Engineer: A lone tryptophan sits among the helices of our site on Mediator of RNA polymerase II transcription subunit 31, from Apansporoblastina. The target sequence is: MSGSRFERELEFVQLLCNPEYLRWLAHEGYFESEEFRSYLRYLEYWRRPEYSRFLSYPQCLAILERLNNGNVNDIMNNESLFSALGEQQYFIWLNKHREDWNKQ

The binder, an antibody Fv, starts as: VH: QVQLQQSGPEVVKPGASVKMSCKASGYEFFLYFMHWVRQKPGQGLDWIGYIAPLFDKTDYDEKFKGKATLTSDTSTSTAYMELSSLRSEDTAVYYCARALGGLRSKYILAYWGQGTLVTVSS VL: DIVMTQSPDSLAVSLGERVTMNCKSSQSLYSSTRGKNLLAWYQQKPGQSPKLLIYWASTRESGVPDRFSGSGSGTDFTLTISSVQAEDVAVYYCQQALKGPTFGGGTKLEIK

A model of the two together, with the target as the first chain:
Amino acid sequence: MSGSRFERELEFVQLLCNPEYLRWLAHEGYFESEEFRSYLRYLEYWRRPEYSRFLSYPQCLAILERLNNGNVNDIMNNESLFSALGEQQYFIWLNKHREDWNKQ
Amino acid sequence: QVQLQQSGPEVVKPGASVKMSCKASGYEFFLYFMHWVRQKPGQGLDWIGYIAPLFDKTDYDEKFKGKATLTSDTSTSTAYMELSSLRSEDTAVYYCARALGGLRSKYILAYWGQGTLVTVSS
Amino acid sequence: DIVMTQSPDSLAVSLGERVTMNCKSSQSLYSSTRGKNLLAWYQQKPGQSPKLLIYWASTRESGVPDRFSGSGSGTDFTLTISSVQAEDVAVYYCQQALKGPTFGGGTKLEIK
């Protein structure tokens, strides 16, 4: 695995804690794509100790489990799940991705 | 704001290859499909292919398979296209274009670069 | 390949006139899973890059003036400019987005 791939997947797996990002994925049909669902299952390797030690937001693994084993719509509508993720860190991520979605 | 800045014009001889760049800013580069489109002088638009950095995946129109190679570098937010075995018929403006969104809108070309002119002459 | 056919090849109109131009696809562009006709329209002004005007047959892109509208379904689509302005001089392209994109040949709009 190249260092670029590792860093990209590290960033992506942790973005799963961002509800605005999850909504965008749903809106764009990603959860209806078997290719994307296979990619999410592949990202379960971040659960191994040699990878999970690099996670700044290990709660992303709980989101990943629910995406892989639960009903996606239940996750999208679960506001209490996202309130537990730490709002300060969530706002840092939200502001980064807001530049991509709404930059004026 | 979304911006796509393409590399400058190229003048090359028949048989050469050229690699051009499309540097992206104003959005999360790895989440979006990047397309390439050819426009020959005085003619319409031909889709070449896309690269999807998130999935490390490319797709090409059949007539460009073996001719165009699409790559990207997420660390610099830059997409690349290499054209090989150039002929005079390949003289054209080549655009990069970012998709409107993700999978449902991957073929809607919302933001375009300024184009790179490639001139193939002896 | 889905063939996209535009007509007419060119138009010359006076300022303020209503303009329509047509786009026909060789197969239906309706997607039942998305509930949309997967057609886009682009404007290319002289010396400029194409600019997205309309997607999903009738949705205006942000910043596109209200005088531009798209309609149609299945295989037959129309771009309408309700009152042509001087800045509308361009070539207009339709494009199917159902699979690997293909473009129409364009309709050139001029002011006489």

Analyst: Every structure and binding effect here is a computed prediction, and none is an experimental observation. Numbering runs sequentially along each chain, without an antibody scheme.

Engineer: The first round is heavy L31F+R104Q. What do those positions do?

Analyst: Leu31, in CDR-H1, rests on target Phe12 and Tyr21. Arg104, in CDR-H3, hydrogen-bonds to target His27 and Glu28 and forms a salt bridge with Glu32. The predicted effect is strongly negative, and no reliable binding position emerges. Lost charge pairing or crowding by the new ring could be responsible.

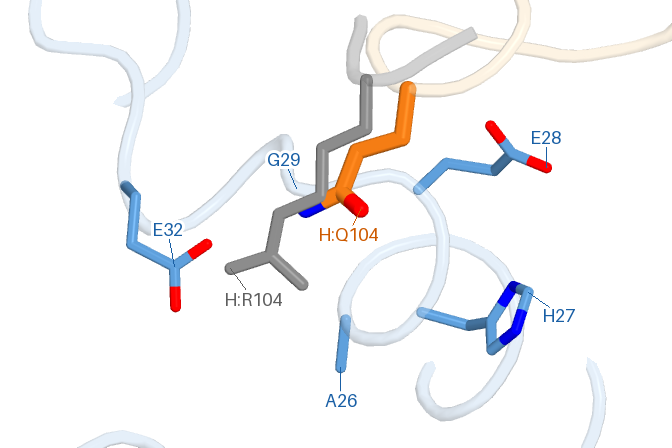
Heavy R104Q is shown with the old side chain gray, the new one orange, and target residues including His27, Glu28 and Glu32 blue. Dashes in these pictures mark polar contacts in a single prediction; the text goes by what most predictions agree on, which may be fewer bonds.

Engineer: What about heavy E28D+L54H?

Analyst: Heavy Glu28 lies near the like charges of target Glu11 and Asp100, while Leu54, in CDR-H2, contacts target Phe12 and Tyr39. The pair is predicted to impair binding. Asp28 remains near target Glu11, and His54 trades both aromatic partners for target Tyr30. Histidine may be too polar for that patch, though neither mutation is isolated.

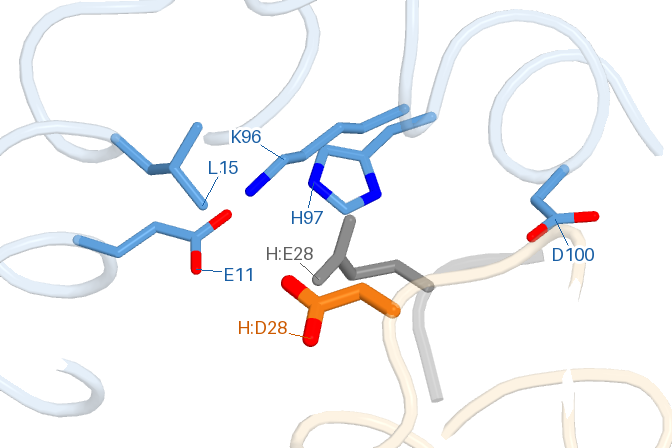
Heavy E28D is shown with target Glu11, His97 and Asp100.

Engineer: And heavy G102N alone?

Analyst: Gly102, in CDR-H3, makes a backbone hydrogen bond to target Glu28. The mutation is predicted to impair binding severely, leaving the antibody's placement uncertain. The loop probably needs glycine's small size or its unusual backbone freedom.

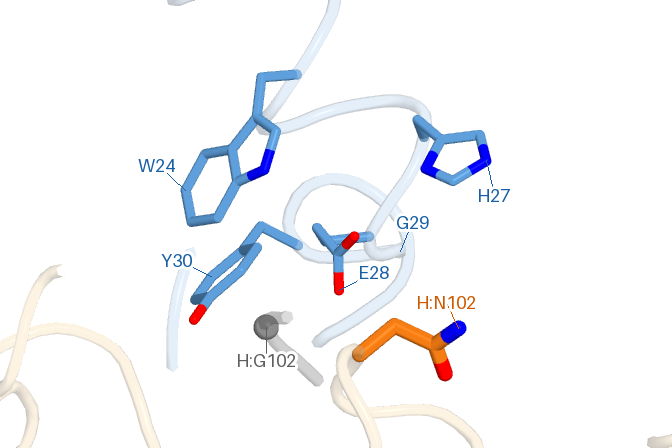
Heavy G102N appears with target Trp24, Glu28 and Tyr30.

Engineer: What happens with heavy F30M?

Analyst: Phe30, in CDR-H1, lies against target Arg8, Glu11 and Phe12. The predicted effect is positive, so this becomes the working design. Met30 keeps those partners and adds target Leu15, while heavy Phe55 gains target Tyr39. A flexible hydrophobic chain may fit this helix better than a rigid ring.

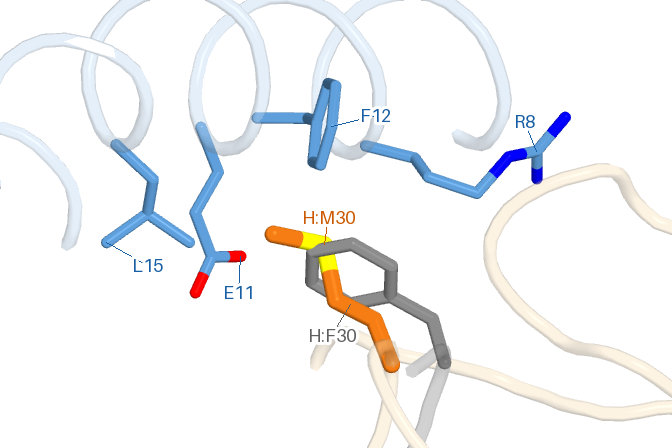
Heavy F30M is drawn with target Arg8, Glu11, Phe12 and Leu15.

Engineer: From there, how does heavy Y32S fare?

Analyst: Tyr32, in CDR-H1, leans on the site's tryptophan, target Trp24. Serine is predicted to impair binding. It makes no stable target contact, and heavy Phe55 loses target Tyr39, although contacts appear elsewhere. Serine is presumably too short to cover the tryptophan.

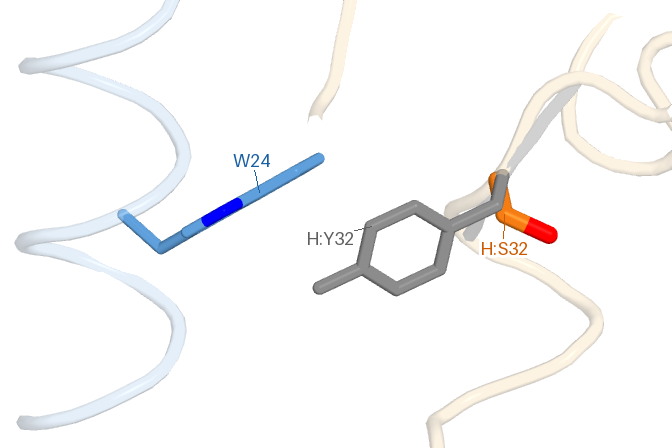
Heavy Y32S is shown with target Trp24.

Engineer: What does heavy E28Y+L103F do?

Analyst: Heavy Glu28 now touches and hydrogen-bonds to target Tyr21, still near Glu11. Leu103, in CDR-H3, rests on target Tyr30. The pair is predicted to improve binding, and both join the working design. Tyr28 hydrogen-bonds to target Glu11 and contacts Leu15, Tyr21 and His97. Phe103 covers target Gly29, Tyr30 and Ser33 and bonds backbone to backbone with target Glu28. Less repulsion and broader packing are both plausible causes, so neither mutation gets sole credit.

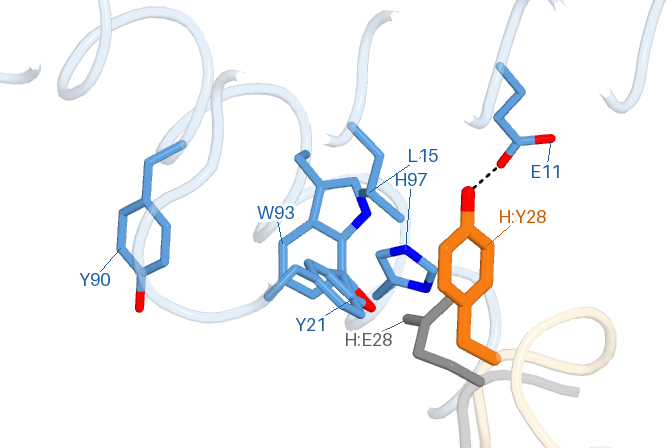
Heavy E28Y appears with target Glu11, Leu15, Tyr21 and His97.

Engineer: How about heavy L54P+G101L?

Analyst: Leu54 sits among target Phe12, Phe36 and Tyr39, its backbone bonded to Arg8. Gly101, in CDR-H3, only grazes target Trp24 and Glu28. The predicted effect is strongly negative, with no dependable arrangement of the complex. Proline may distort CDR-H2, or the new leucine may lack room.

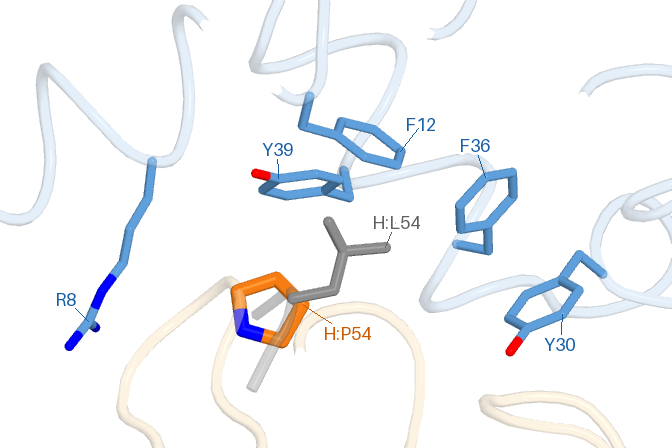
Heavy L54P is drawn with target Arg8, Phe12, Phe36 and Tyr39.

Engineer: And heavy A52L?

Analyst: Ala52, in CDR-H2, has no consistent target contact. Leucine is predicted to improve binding and is carried forward. It merely brushes target Tyr30, but heavy Leu54 gains a backbone hydrogen bond to target Tyr39, and heavy Arg104 settles against target His27. The benefit may be indirect, through support of the loops.

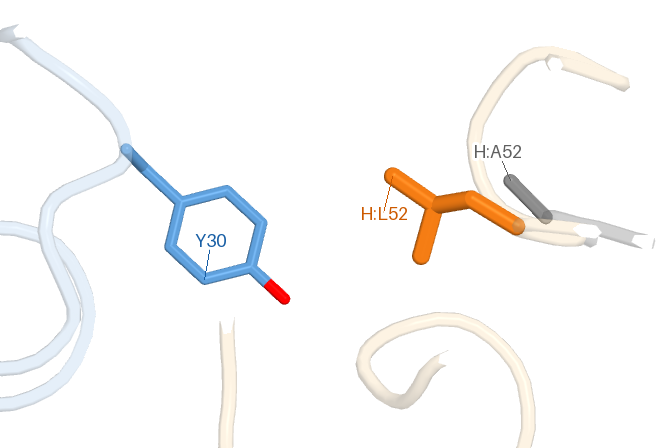
Heavy A52L is shown with target Tyr30.

Engineer: The next round is heavy F29D+F103W. What follows?

Analyst: Phe29, in CDR-H1, has no regular target partner, while Phe103 covers target Gly29, Tyr30 and Ser33. The predicted effect is negative. Trp103 adds target Phe36, but Asp29 lies near target Asp100, the antibody shifts, and heavy Tyr28 loses target Glu11 and Leu15. Repulsion, lost support within CDR-H1 or tryptophan's bulk could each contribute.

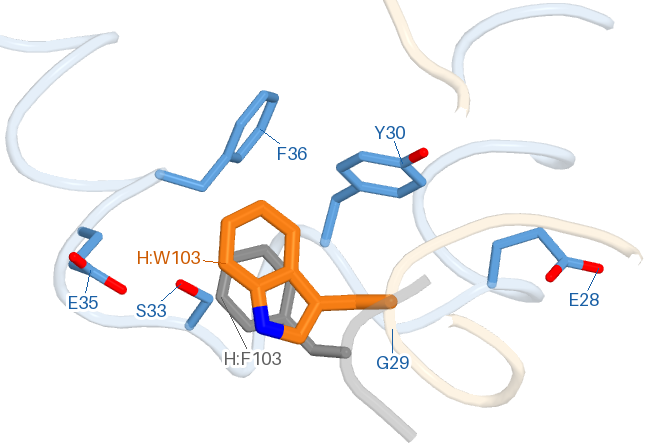
Heavy F103W appears with target Gly29, Tyr30, Ser33 and Phe36.

Engineer: What about heavy M30W+Y32R?

Analyst: Met30 now contacts target Glu11 and Phe12, and Tyr32 contacts target Trp24. Together the mutations are predicted to impair binding greatly. Yet Trp30 adds target Arg8 and Leu15, and Arg32 keeps Trp24 while bonding to the backbone of target Asn102 and Gln104. Heavy Leu54 loses its hydrogen bond to target Tyr39, but the contacts hardly explain so large a setback.

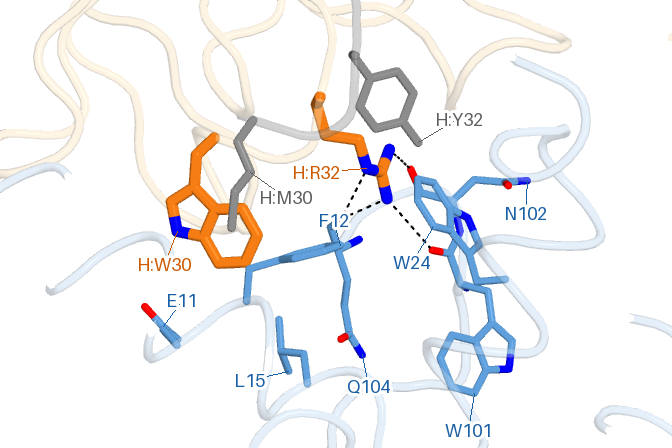
Heavy M30W+Y32R is drawn with target Phe12, Leu15, Trp24, Asn102 and Gln104.

Engineer: How does heavy L54I compare?

Analyst: Leu54 nestles against target Phe12, Phe36 and Tyr39, with backbone hydrogen bonds to Arg8 and Tyr39. The predicted effect is strongly negative. Ile54 loses Phe36 and those bonds, the antibody moves, and heavy Tyr28 loses target Tyr21. Since the side chains are isomers, shape is the likely cause: isoleucine branches closer to the backbone.

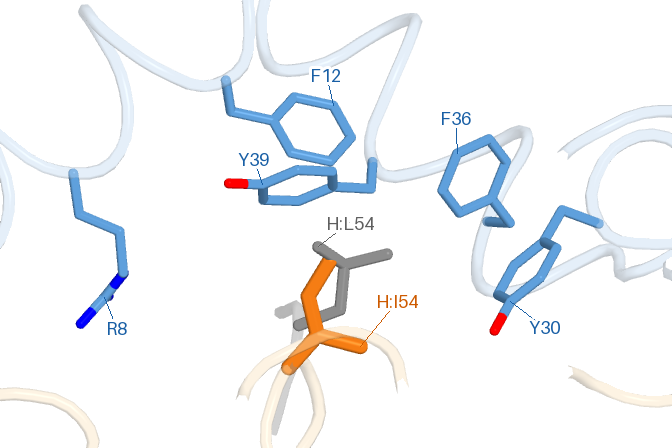
Heavy L54I is shown with target Arg8, Phe12, Phe36 and Tyr39.

Engineer: And heavy M30F+F55L?

Analyst: Met30 touches target Glu11 and Phe12, while Phe55, in CDR-H2, lies along target Glu35, Phe36 and Tyr39. This combination is predicted to impair binding. Both replacements keep those partners, and Phe30 adds target Leu15, but heavy Tyr28 and Leu54 lose their hydrogen bonds to the target. That fits the earlier preference for methionine, leaving the share of F55L unknown.

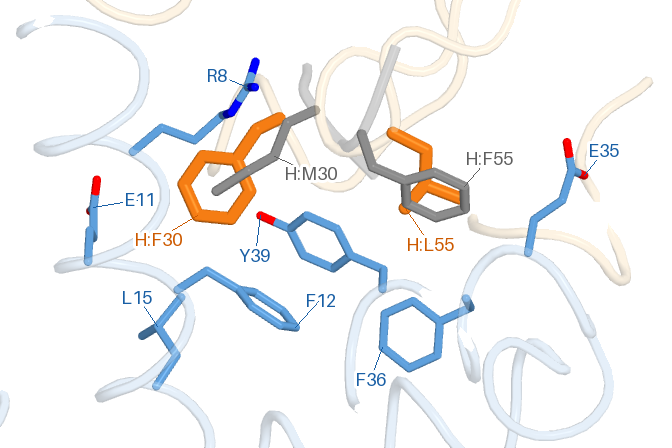
Heavy M30F+F55L appears with target Glu11, Phe12, Glu35, Phe36 and Tyr39.

Engineer: What comes of heavy P53K+L54Y?

Analyst: Both original CDR-H2 residues make backbone hydrogen bonds to target Arg8, and Leu54 occupies the aromatic patch. A large negative effect is predicted, and the antibody cannot be placed with confidence. Losing proline might loosen the loop, lysine might repel Arg8, or tyrosine might be too big.

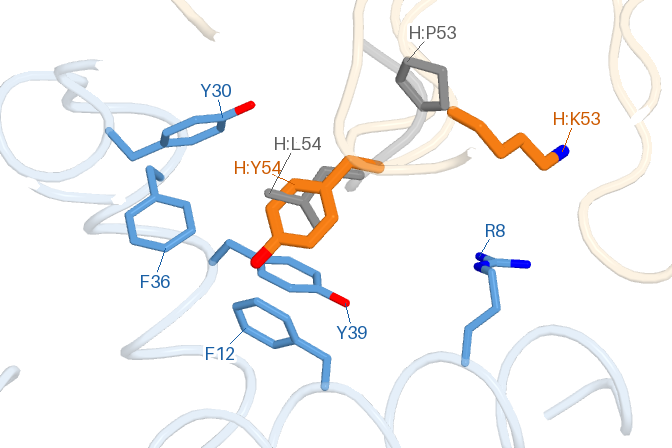
Heavy P53K+L54Y is drawn with target Arg8, Phe12, Phe36 and Tyr39.

Engineer: What does heavy Y28I do?

Analyst: Tyr28 hydrogen-bonds to target Glu11 and lies against it, Leu15 and Tyr21. The predicted effect is about neutral, and the working design keeps tyrosine. Ile28 retains only target Tyr21, which heavy Leu31 loses. This suggests the Glu11 bond is dispensable, and that being uncharged may matter more here than having a ring.

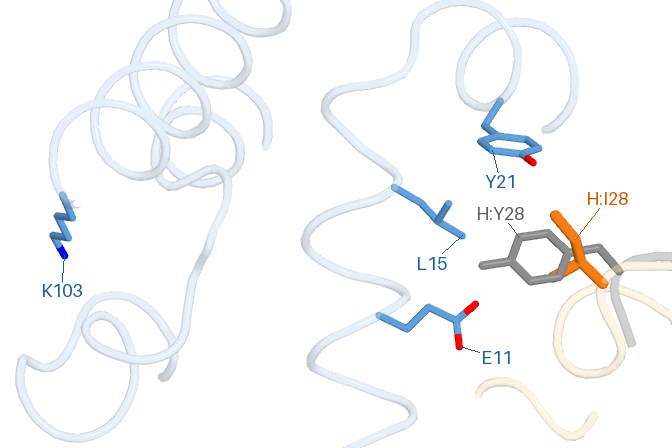
Heavy Y28I is shown with target Glu11, Leu15 and Tyr21.

Engineer: How about heavy G102F+F103Q?

Analyst: Both original residues bond through their backbones to target Glu28, and Phe103 spans target Gly29, Tyr30 and Ser33. The pair is predicted to impair binding sharply, giving no trustworthy bound structure. As with G102N, replacing glycine may be enough, though losing the ring could add to the cost.

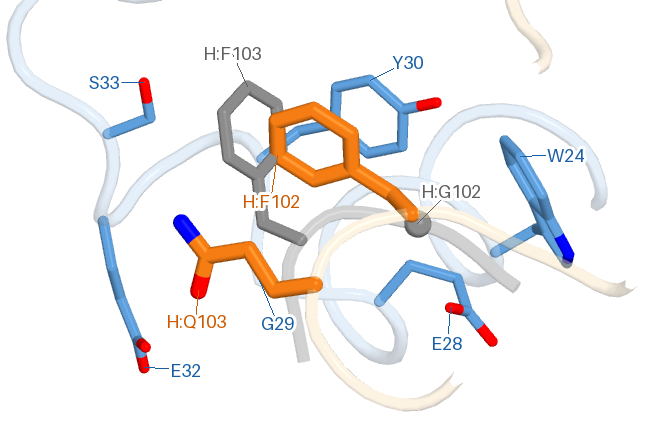
Heavy G102F+F103Q appears with target Glu28, Gly29, Tyr30 and Ser33.

Engineer: And heavy L31V?

Analyst: Leu31 contacts target Phe12, Tyr21 and Trp24, with a backbone hydrogen bond to Tyr30. The predicted effect is negative. Valine keeps all of these, so its own contacts offer no explanation. Heavy Met30 swaps target Glu11 for Arg8, and heavy Tyr28 loses its Glu11 bond, perhaps reflecting a less favorable seating of the loop.

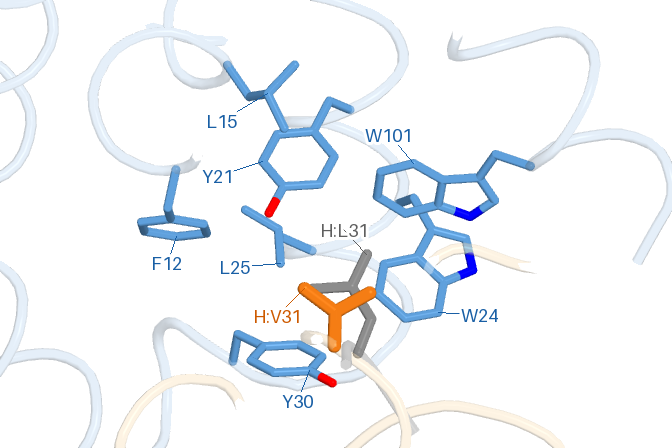
Heavy L31V is drawn with target Phe12, Tyr21, Trp24 and Tyr30.

Engineer: Which design is best overall?

Analyst: The working design with heavy E28Y+F30M+A52L+L103F, which is predicted to improve binding greatly over the start and has a confidently modelled interface. Its sequence is: VH: QVQLQQSGPEVVKPGASVKMSCKASGYYFMLYFMHWVRQKPGQGLDWIGYILPLFDKTDYDEKFKGKATLTSDTSTSTAYMELSSLRSEDTAVYYCARALGGFRSKYILAYWGQGTLVTVSS VL: DIVMTQSPDSLAVSLGERVTMNCKSSQSLYSSTRGKNLLAWYQQKPGQSPKLLIYWASTRESGVPDRFSGSGSGTDFTLTISSVQAEDVAVYYCQQALKGPTFGGGTKLEIK

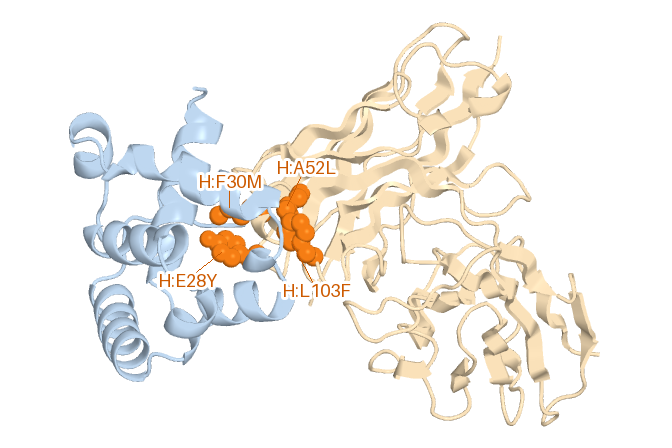
The whole final complex shows the target pale blue, the binder pale orange, and the side chains changed from the start as orange spheres.

Engineer: So what does this target want from a binder?

Analyst: The predictions favor closely fitted hydrophobic side chains on its aromatic surface. That means heavy Leu54 against target Phe12, Phe36 and Tyr39, with heavy Phe55 alongside and Leu52 probably as support. In CDR-H1 they favor methionine at 30, leucine at 31 and tyrosine at 32 over target Trp24, with tyrosine or isoleucine at heavy 28.

In CDR-H3 they favor Gly102 and backbone hydrogen bonds to target Glu28. Heavy Phe103 covers target Tyr30, although its benefit appears only jointly with E28Y. Complementary charges complete the modelled interface: heavy Arg104 and light Arg34 with target Glu32, heavy Lys57 with target Glu35, and heavy Asp56 with target Arg8.

The predictions argue against replacing heavy Gly102, shrinking heavy Tyr32 to serine, or branching next to the backbone at heavy 31 and 54. More tentatively, they disfavor acidic side chains near target Glu11 and Asp100, and larger rings whose only merit is extra contact.